Engineer: This site on 7,8-dihydroneopterin aldolase from Betaproteobacteria mixes aromatic and aliphatic side chains with acids and bases. How does a small helical binder cover the greasy parts while accommodating the charges between them?

The target sequence is: MDIIFLRELKVETLIGVYEWEKRVPQTLQLDMEIALPTSRACQTDDIQDALDYSEIVSHIQNALGSHHFSLLEALAEHIAQILLVDFNVPWVRISAAKINAIRNCQRIGIRIERWKEGFCPAQGPDS

The starting 65-residue minibinder is: GPPRISPAERATLRRQIRGVFADDPDVDEQERQLLDHFEAILAREGPEAYEALKRNLRRAYEEAQ

The two are predicted to dock like this:
Amino acid sequence: MDIIFLRELKVETLIGVYEWEKRVPQTLQLDMEIALPTSRACQTDDIQDALDYSEIVSHIQNALGSHHFSLLEALAEHIAQILLVDFNVPWVRISAAKINAIRNCQRIGIRIERWKEGFCPAQGPDS
Amino acid sequence: GPPRISPAERATLRRQIRGVFADDPDVDEQERQLLDHFEAILAREGPEAYEALKRNLRRAYEEAQ
């Protein structure tokens, strides 16, 4: 299974349940692994066969810039559905993290793994 | 030691926060929570993350005018 990965992607979004978090955007760190729908670009070296990760980043930034999420879980799920549905990727793993300044925990984050119906889970990491 | 927010900058942040939350029944709590978060960001993530949050607050403040 061929994977494109995006690491340490910074996005600005309204995230959290505190009232200030509903009005003042925070920087989230996203880390994503995205299975290629085809390995064709690996063989052809043709940009037309490649997954357009720049378009993916722009789409995610726009979607998160227009919506408030209370929970990291819901935010991560929304990103996963963009990738699976709008970009037709077969499998994705997403981590999203923010700083938790109010508790004894330095950072809080979520990691999810999602795939299309019919995708073979043996191609992903053992869960 | 860890970097700290200067008293002058803290006063600026306080003014902007209170402007964003002027209609909030608990503006003092919003100020306290968000200032604590600014301190944590500066200490834990560094100046680039801190400046990003400052820009986000300023934009929210300007929109609240």

Analyst: Every structure and binding effect here is inferred by computation, and none is measured. At the start, the binder's second helix lies across target W20 and I99, its first meets target R23, and its third reaches target E12, V24 and P25.

Engineer: Taking the starting binder as the working design, does V20W+E45W reduce affinity?

Analyst: Yes, predicted affinity falls sharply. Binder V20 originally touches target R23, while binder E45 rests on target I99 and forms a salt bridge with R107. The mutant has no reliable pose, so I cannot separate the effects of added bulk and lost charge. We keep the starting design.

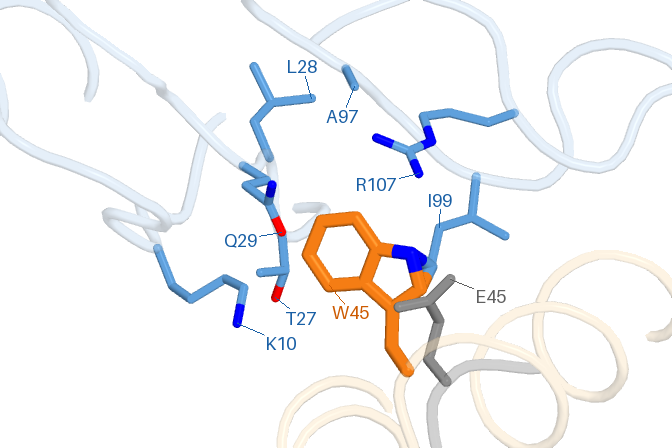
E45W near target I99 and R107, with the old side chain gray, the new one orange and target residues blue. Each close-up shows one of several predicted models, with close polar atoms joined by dashes; only those that persist from model to model count as bonds in the text.

Engineer: Does A40S loosen the binder's hold?

Analyst: No, the modelled hold is about the same. In the second helix, alanine sits against target A101, whereas serine only grazes target N100. The alanine contact seems to matter little, and the working design stands.

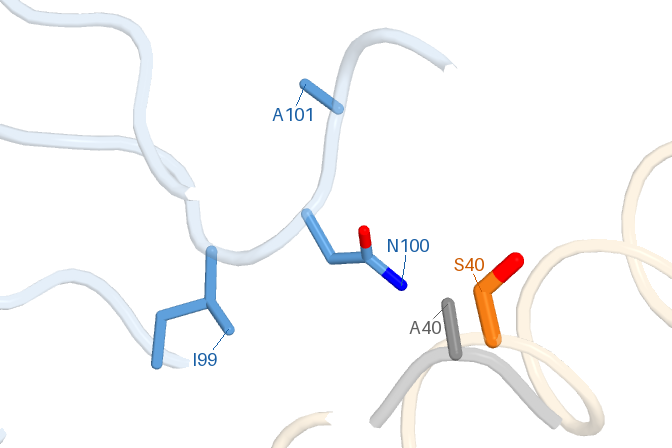
A40S beside target I99, N100 and A101.

Engineer: Should F21L+I41T count as a gain of binding?

Analyst: Yes, it is predicted to gain, and both edits carry forward. In the first helix, phenylalanine covers target W20, R23 and V24, while leucine meets E19 and W20. Threonine gives up isoleucine's contact with target I99 and just brushes N100. Binder Q30 and Q33 also gain hydrogen bonds to the target's E19 backbone and Y18, respectively. The binder may be settling into a better fit, but neither edit can be credited alone.

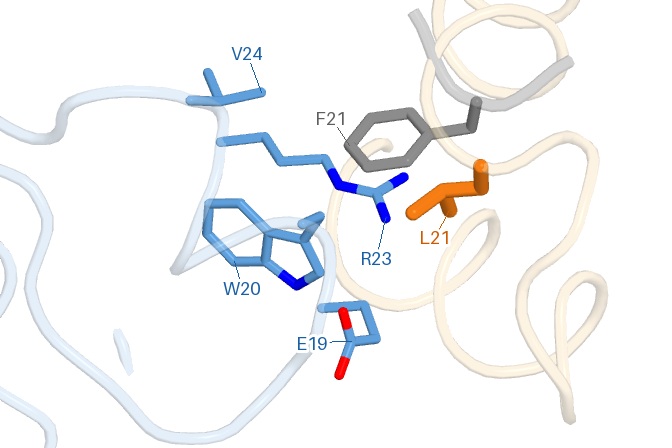
F21L with target E19, W20, R23 and V24.

Engineer: Does E48D lower affinity?

Analyst: No, computed affinity seems steady. Neither acid makes a lasting target contact from this spot in the third helix, so shortening it plausibly changes little. E48 stays.

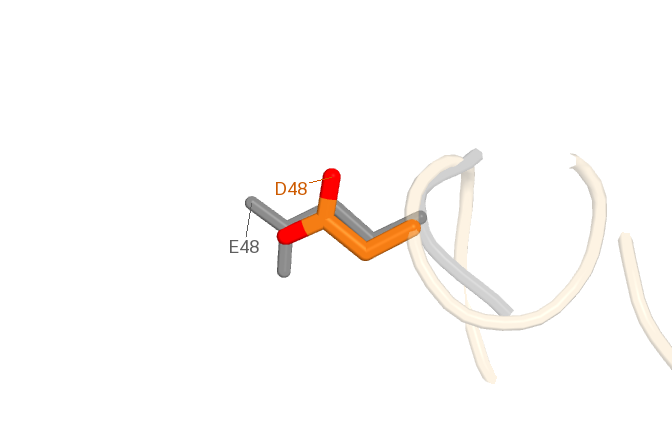
E48D, with no target residue close enough to draw.

Engineer: Does A60M weaken the hold?

Analyst: Yes, the predicted hold is much weaker. From the third helix, alanine barely reaches target R23 and V24, while methionine presses against both and against target P25. Binder D23 even gains a salt bridge with target R23. However, the second helix loses hydrogen bonds to target Y18 and the N100 backbone. The longer side chain may lever the binder out of position, so we keep alanine.

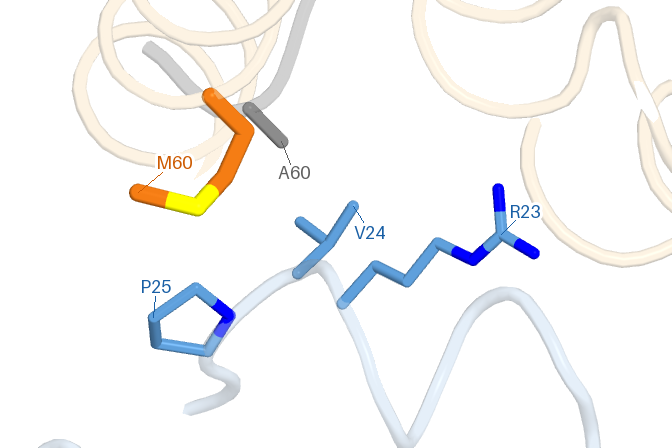
A60M beside target R23, V24 and P25.

Engineer: Is Q33A a gain-of-binding mutant?

Analyst: No, it loses binding in the model. Glutamine in the second helix lies against target Y18 and hydrogen-bonds to it, whereas alanine only skims target W20. A methyl group probably lacks the reach to engage the tyrosine. Q33 stays.

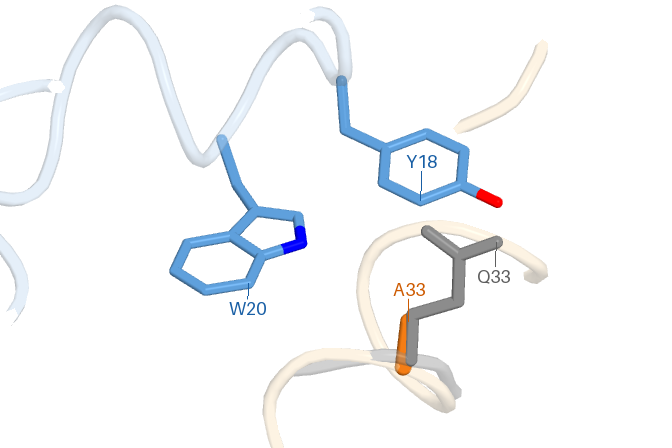
Q33A with target Y18 and W20.

Engineer: Does A52T reduce affinity?

Analyst: No, predicted affinity increases. Alanine here in the third helix has no consistent partner, but threonine rests against target E12. Its branched side chain may fill a small gap while remaining polar enough to sit beside an acid. T52 joins the working design.

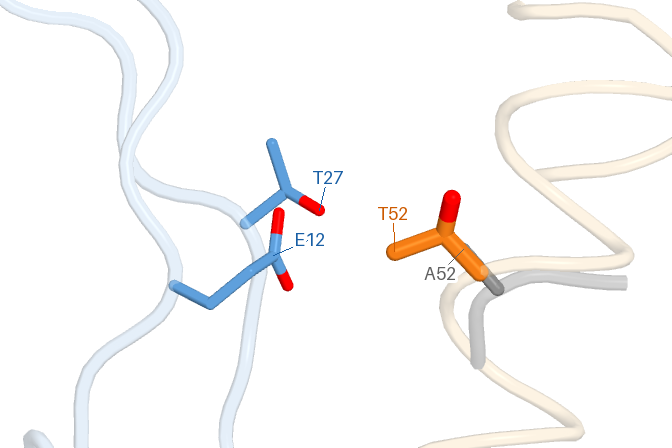
A52T near target E12 and T27.

Engineer: Does L34I+E45I loosen the hold?

Analyst: Yes, the modelled hold drops steeply. Both positions are in the second helix. I34 still meets target W20, as leucine does, and I45 still meets target I99. Gone are E45's salt bridge with target R107 and its hydrogen bond to N100, along with binder H37's bond to the N100 backbone. I suspect the lost polar contacts, though this pair cannot establish that. Neither edit is kept.

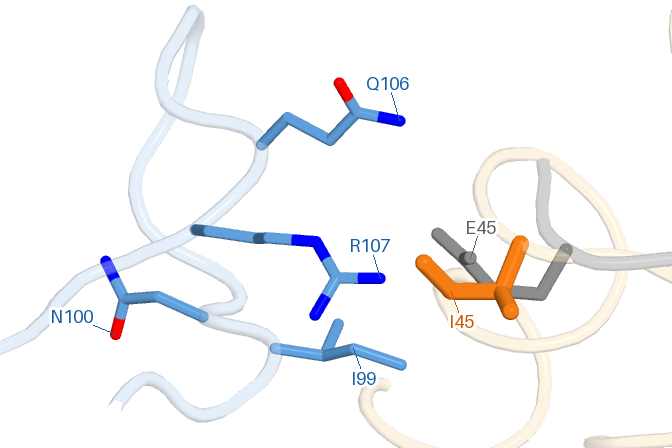
E45I with target I99, N100, Q106 and R107.

Engineer: Should D24S be considered a gain of binding?

Analyst: Yes, a gain is predicted. Aspartate in the loop after the binder's first helix puts a negative charge against target E19, another acid. Serine is neutral and hardly touches it. Relief of that repulsion is the likely benefit, and S24 carries forward.

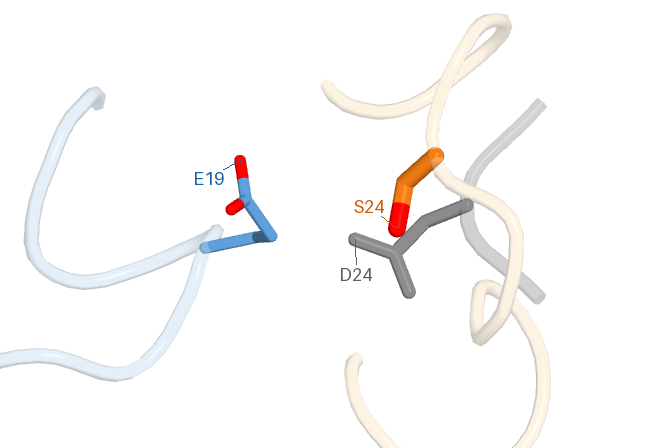
D24S beside target E19.

Engineer: Does A40K cost affinity?

Analyst: No, predicted affinity is essentially level. Alanine now lies against target N100, and lysine does likewise, although binder E45 loses its hydrogen bond to that residue. With serine also tolerated, this position appears undemanding. We leave it as alanine.

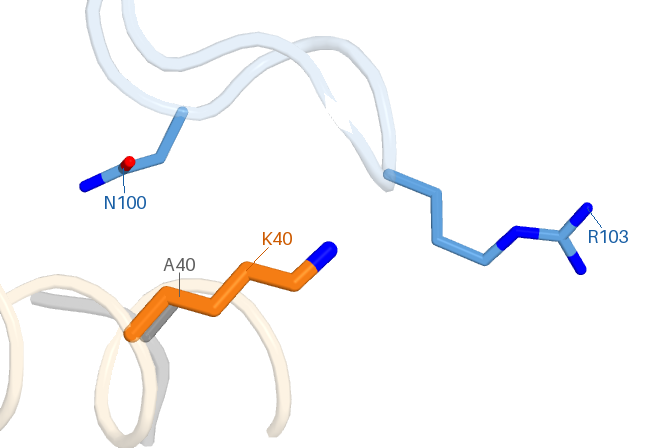
A40K near target N100 and R103.

Engineer: Does L21K+E45K reduce the hold?

Analyst: Yes, the computed hold is greatly reduced. In the working design, L21 lies on target E19 and W20, and E45 pairs with target R107. Lysines could put charge against the tryptophan ring and repel the arginine. That remains conjecture, because no dependable pose emerges and the edits come together. Both are dropped.

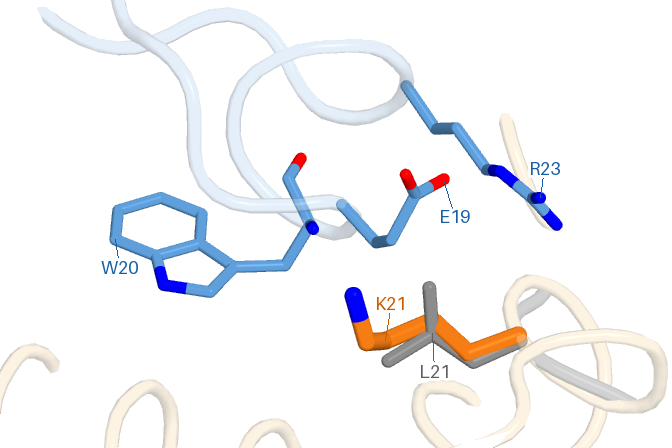
L21K with target E19, W20 and R23, shown with the mutant laid onto the earlier design's pose.

Engineer: Does F38M count as a gain of binding?

Analyst: No, it is predicted to be neutral. Although it belongs to the second helix, neither phenylalanine nor methionine keeps any contact with the target. The working design retains F38.

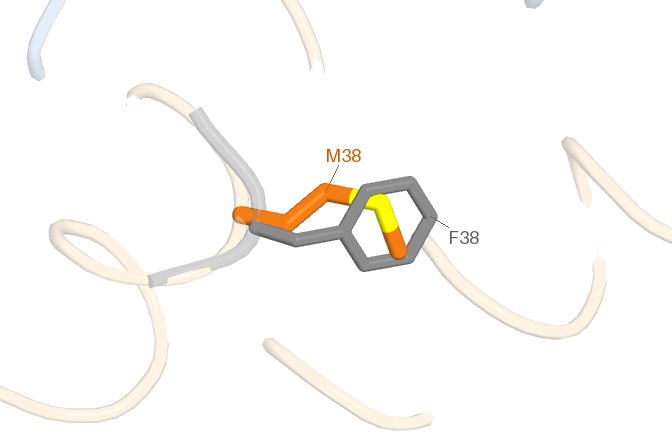
F38M, with no target residue near enough to appear.

Engineer: Does E45L decrease affinity?

Analyst: Yes, predicted affinity decreases heavily. Leucine preserves the contact with target I99 but can form neither the salt bridge to R107 nor the hydrogen bond to N100. This single edit suggests that covering I99 is insufficient without the carboxylate, which also fits the paired mutants carrying tryptophan, isoleucine or lysine here. E45 stays.

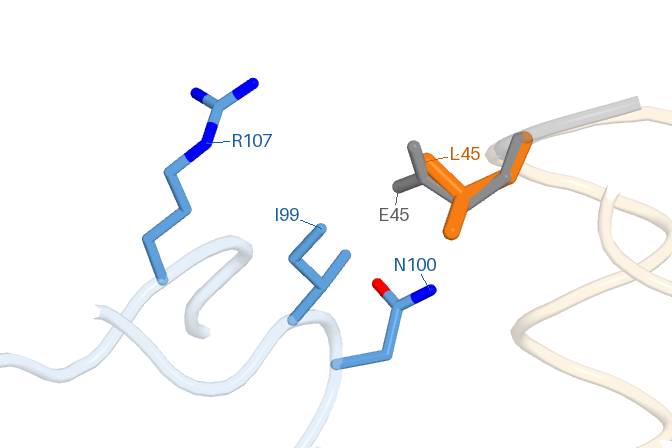
E45L beside target I99, N100 and R107.

Engineer: Does L34A weaken the hold?

Analyst: No, the modelled hold hardly changes. Alanine still touches target W20, and other contacts rearrange: binder Q30 loses its hydrogen bond to the W20 backbone, while binder H37 gains one to target Q26. These shifts may offset each other. We keep leucine.

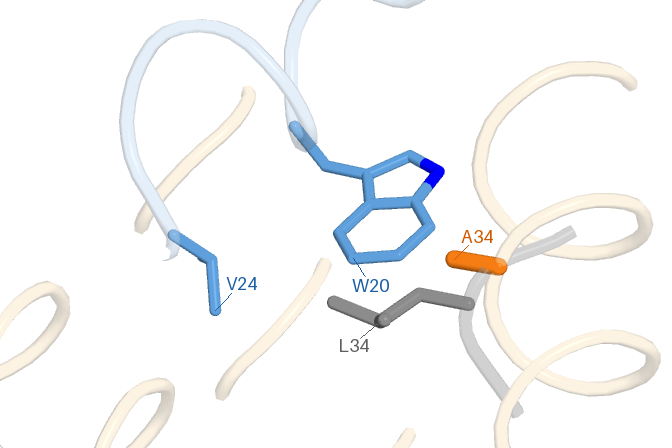
L34A with target W20 and V24.

Engineer: Is L34V a gain-of-binding mutant?

Analyst: No, predicted binding is neutral. Valine also meets target W20. Binder H37 leaves that tryptophan as binder Q30 moves against it, and binder D36 gains a salt bridge with target R103. Position 34 seems to accept several aliphatic sizes, which points further toward E45I as the trouble in L34I+E45I. The working design is unchanged.

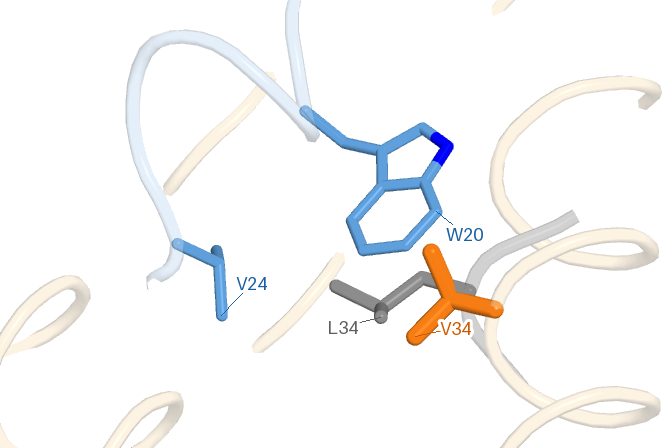
L34V next to target W20 and V24.

Engineer: Does Q30N reduce affinity?

Analyst: No, computed affinity rises. Both amides hydrogen-bond from the second helix to the backbone of target E19 and W20, and both rest on E19. Asparagine adds contact with W20, while the binder's own P25 comes against target E19. The shorter side chain may draw the surfaces together without sacrificing those bonds. N30 enters the working design.

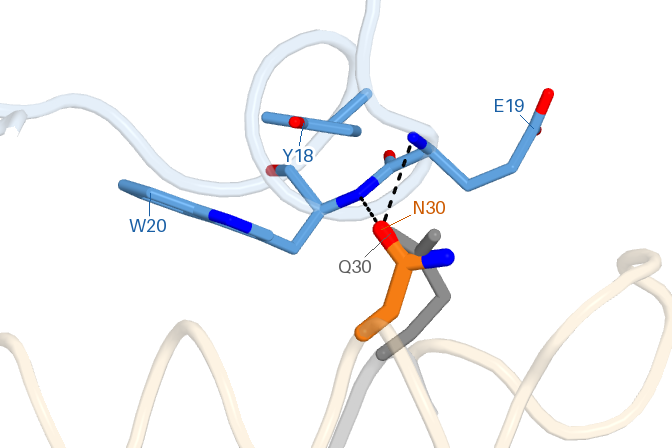
Q30N with target Y18, E19 and W20.

Engineer: Does Q33S+R44L loosen the hold?

Analyst: Yes, the predicted hold is reduced. Glutamine now simply lies against target Y18, and serine keeps that contact while adding a hydrogen bond to target W20. At the end of the second helix, arginine and leucine both only graze the target's loop around N100 and Q106. These contacts do not explain the loss, and I cannot assign it to either edit. Neither is kept.

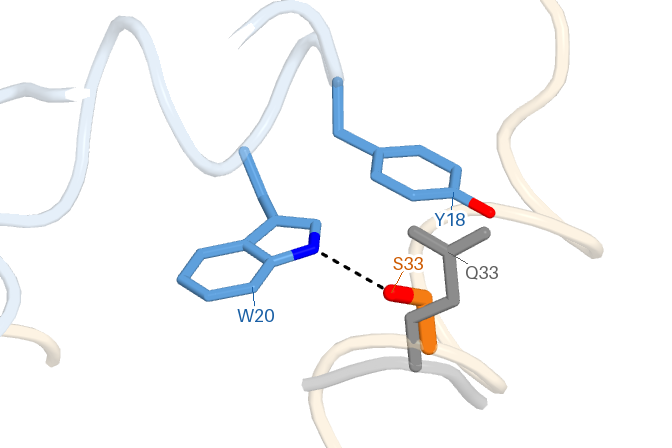
Q33S beside target Y18 and W20.

Engineer: Which design comes out best overall?

Analyst: The one carrying F21L+D24S+Q30N+I41T+A52T. It is predicted to bind far better than the start, with a confidently modelled interface.

Its sequence is: GPPRISPAERATLRRQIRGVLADSPDVDENERQLLDHFEATLAREGPEAYETLKRNLRRAYEEAQ

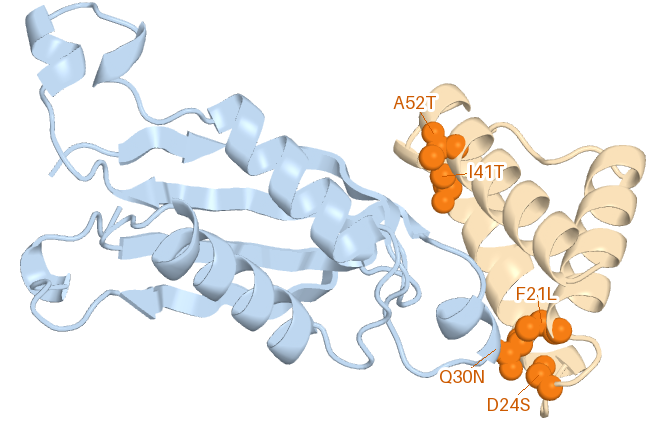
The whole final complex, with the target pale blue, the binder pale orange and side chains that differ from the start as orange spheres.

Engineer: So what does this target want from a binder?

Analyst: The predictions favor glutamate at binder position 45, lying on target I99 while engaging R107 and N100. Around target E19 and W20, they favor a short amide at binder 30 to bond with the backbone, and a neutral serine at 24. Binder L21, L34 and H37 cover the tryptophan, though L21's benefit is seen only together with T41. Glutamine at binder 33 reaches target Y18.

On the third helix, the models favor threonine at 52 against target E12 and a small residue at 60 beside target V24. Binder N56 hydrogen-bonds to target E12 and the P25 backbone, and binder L57 rests on V24, but neither is varied here. Binder positions 34, 38, 40 and 48 tolerate the replacements tried.

The predictions argue against removing the acid that faces target R107, placing an acid beside target E19, trimming binder 33 to alanine, or putting a long side chain at binder 60, even when it adds local contacts.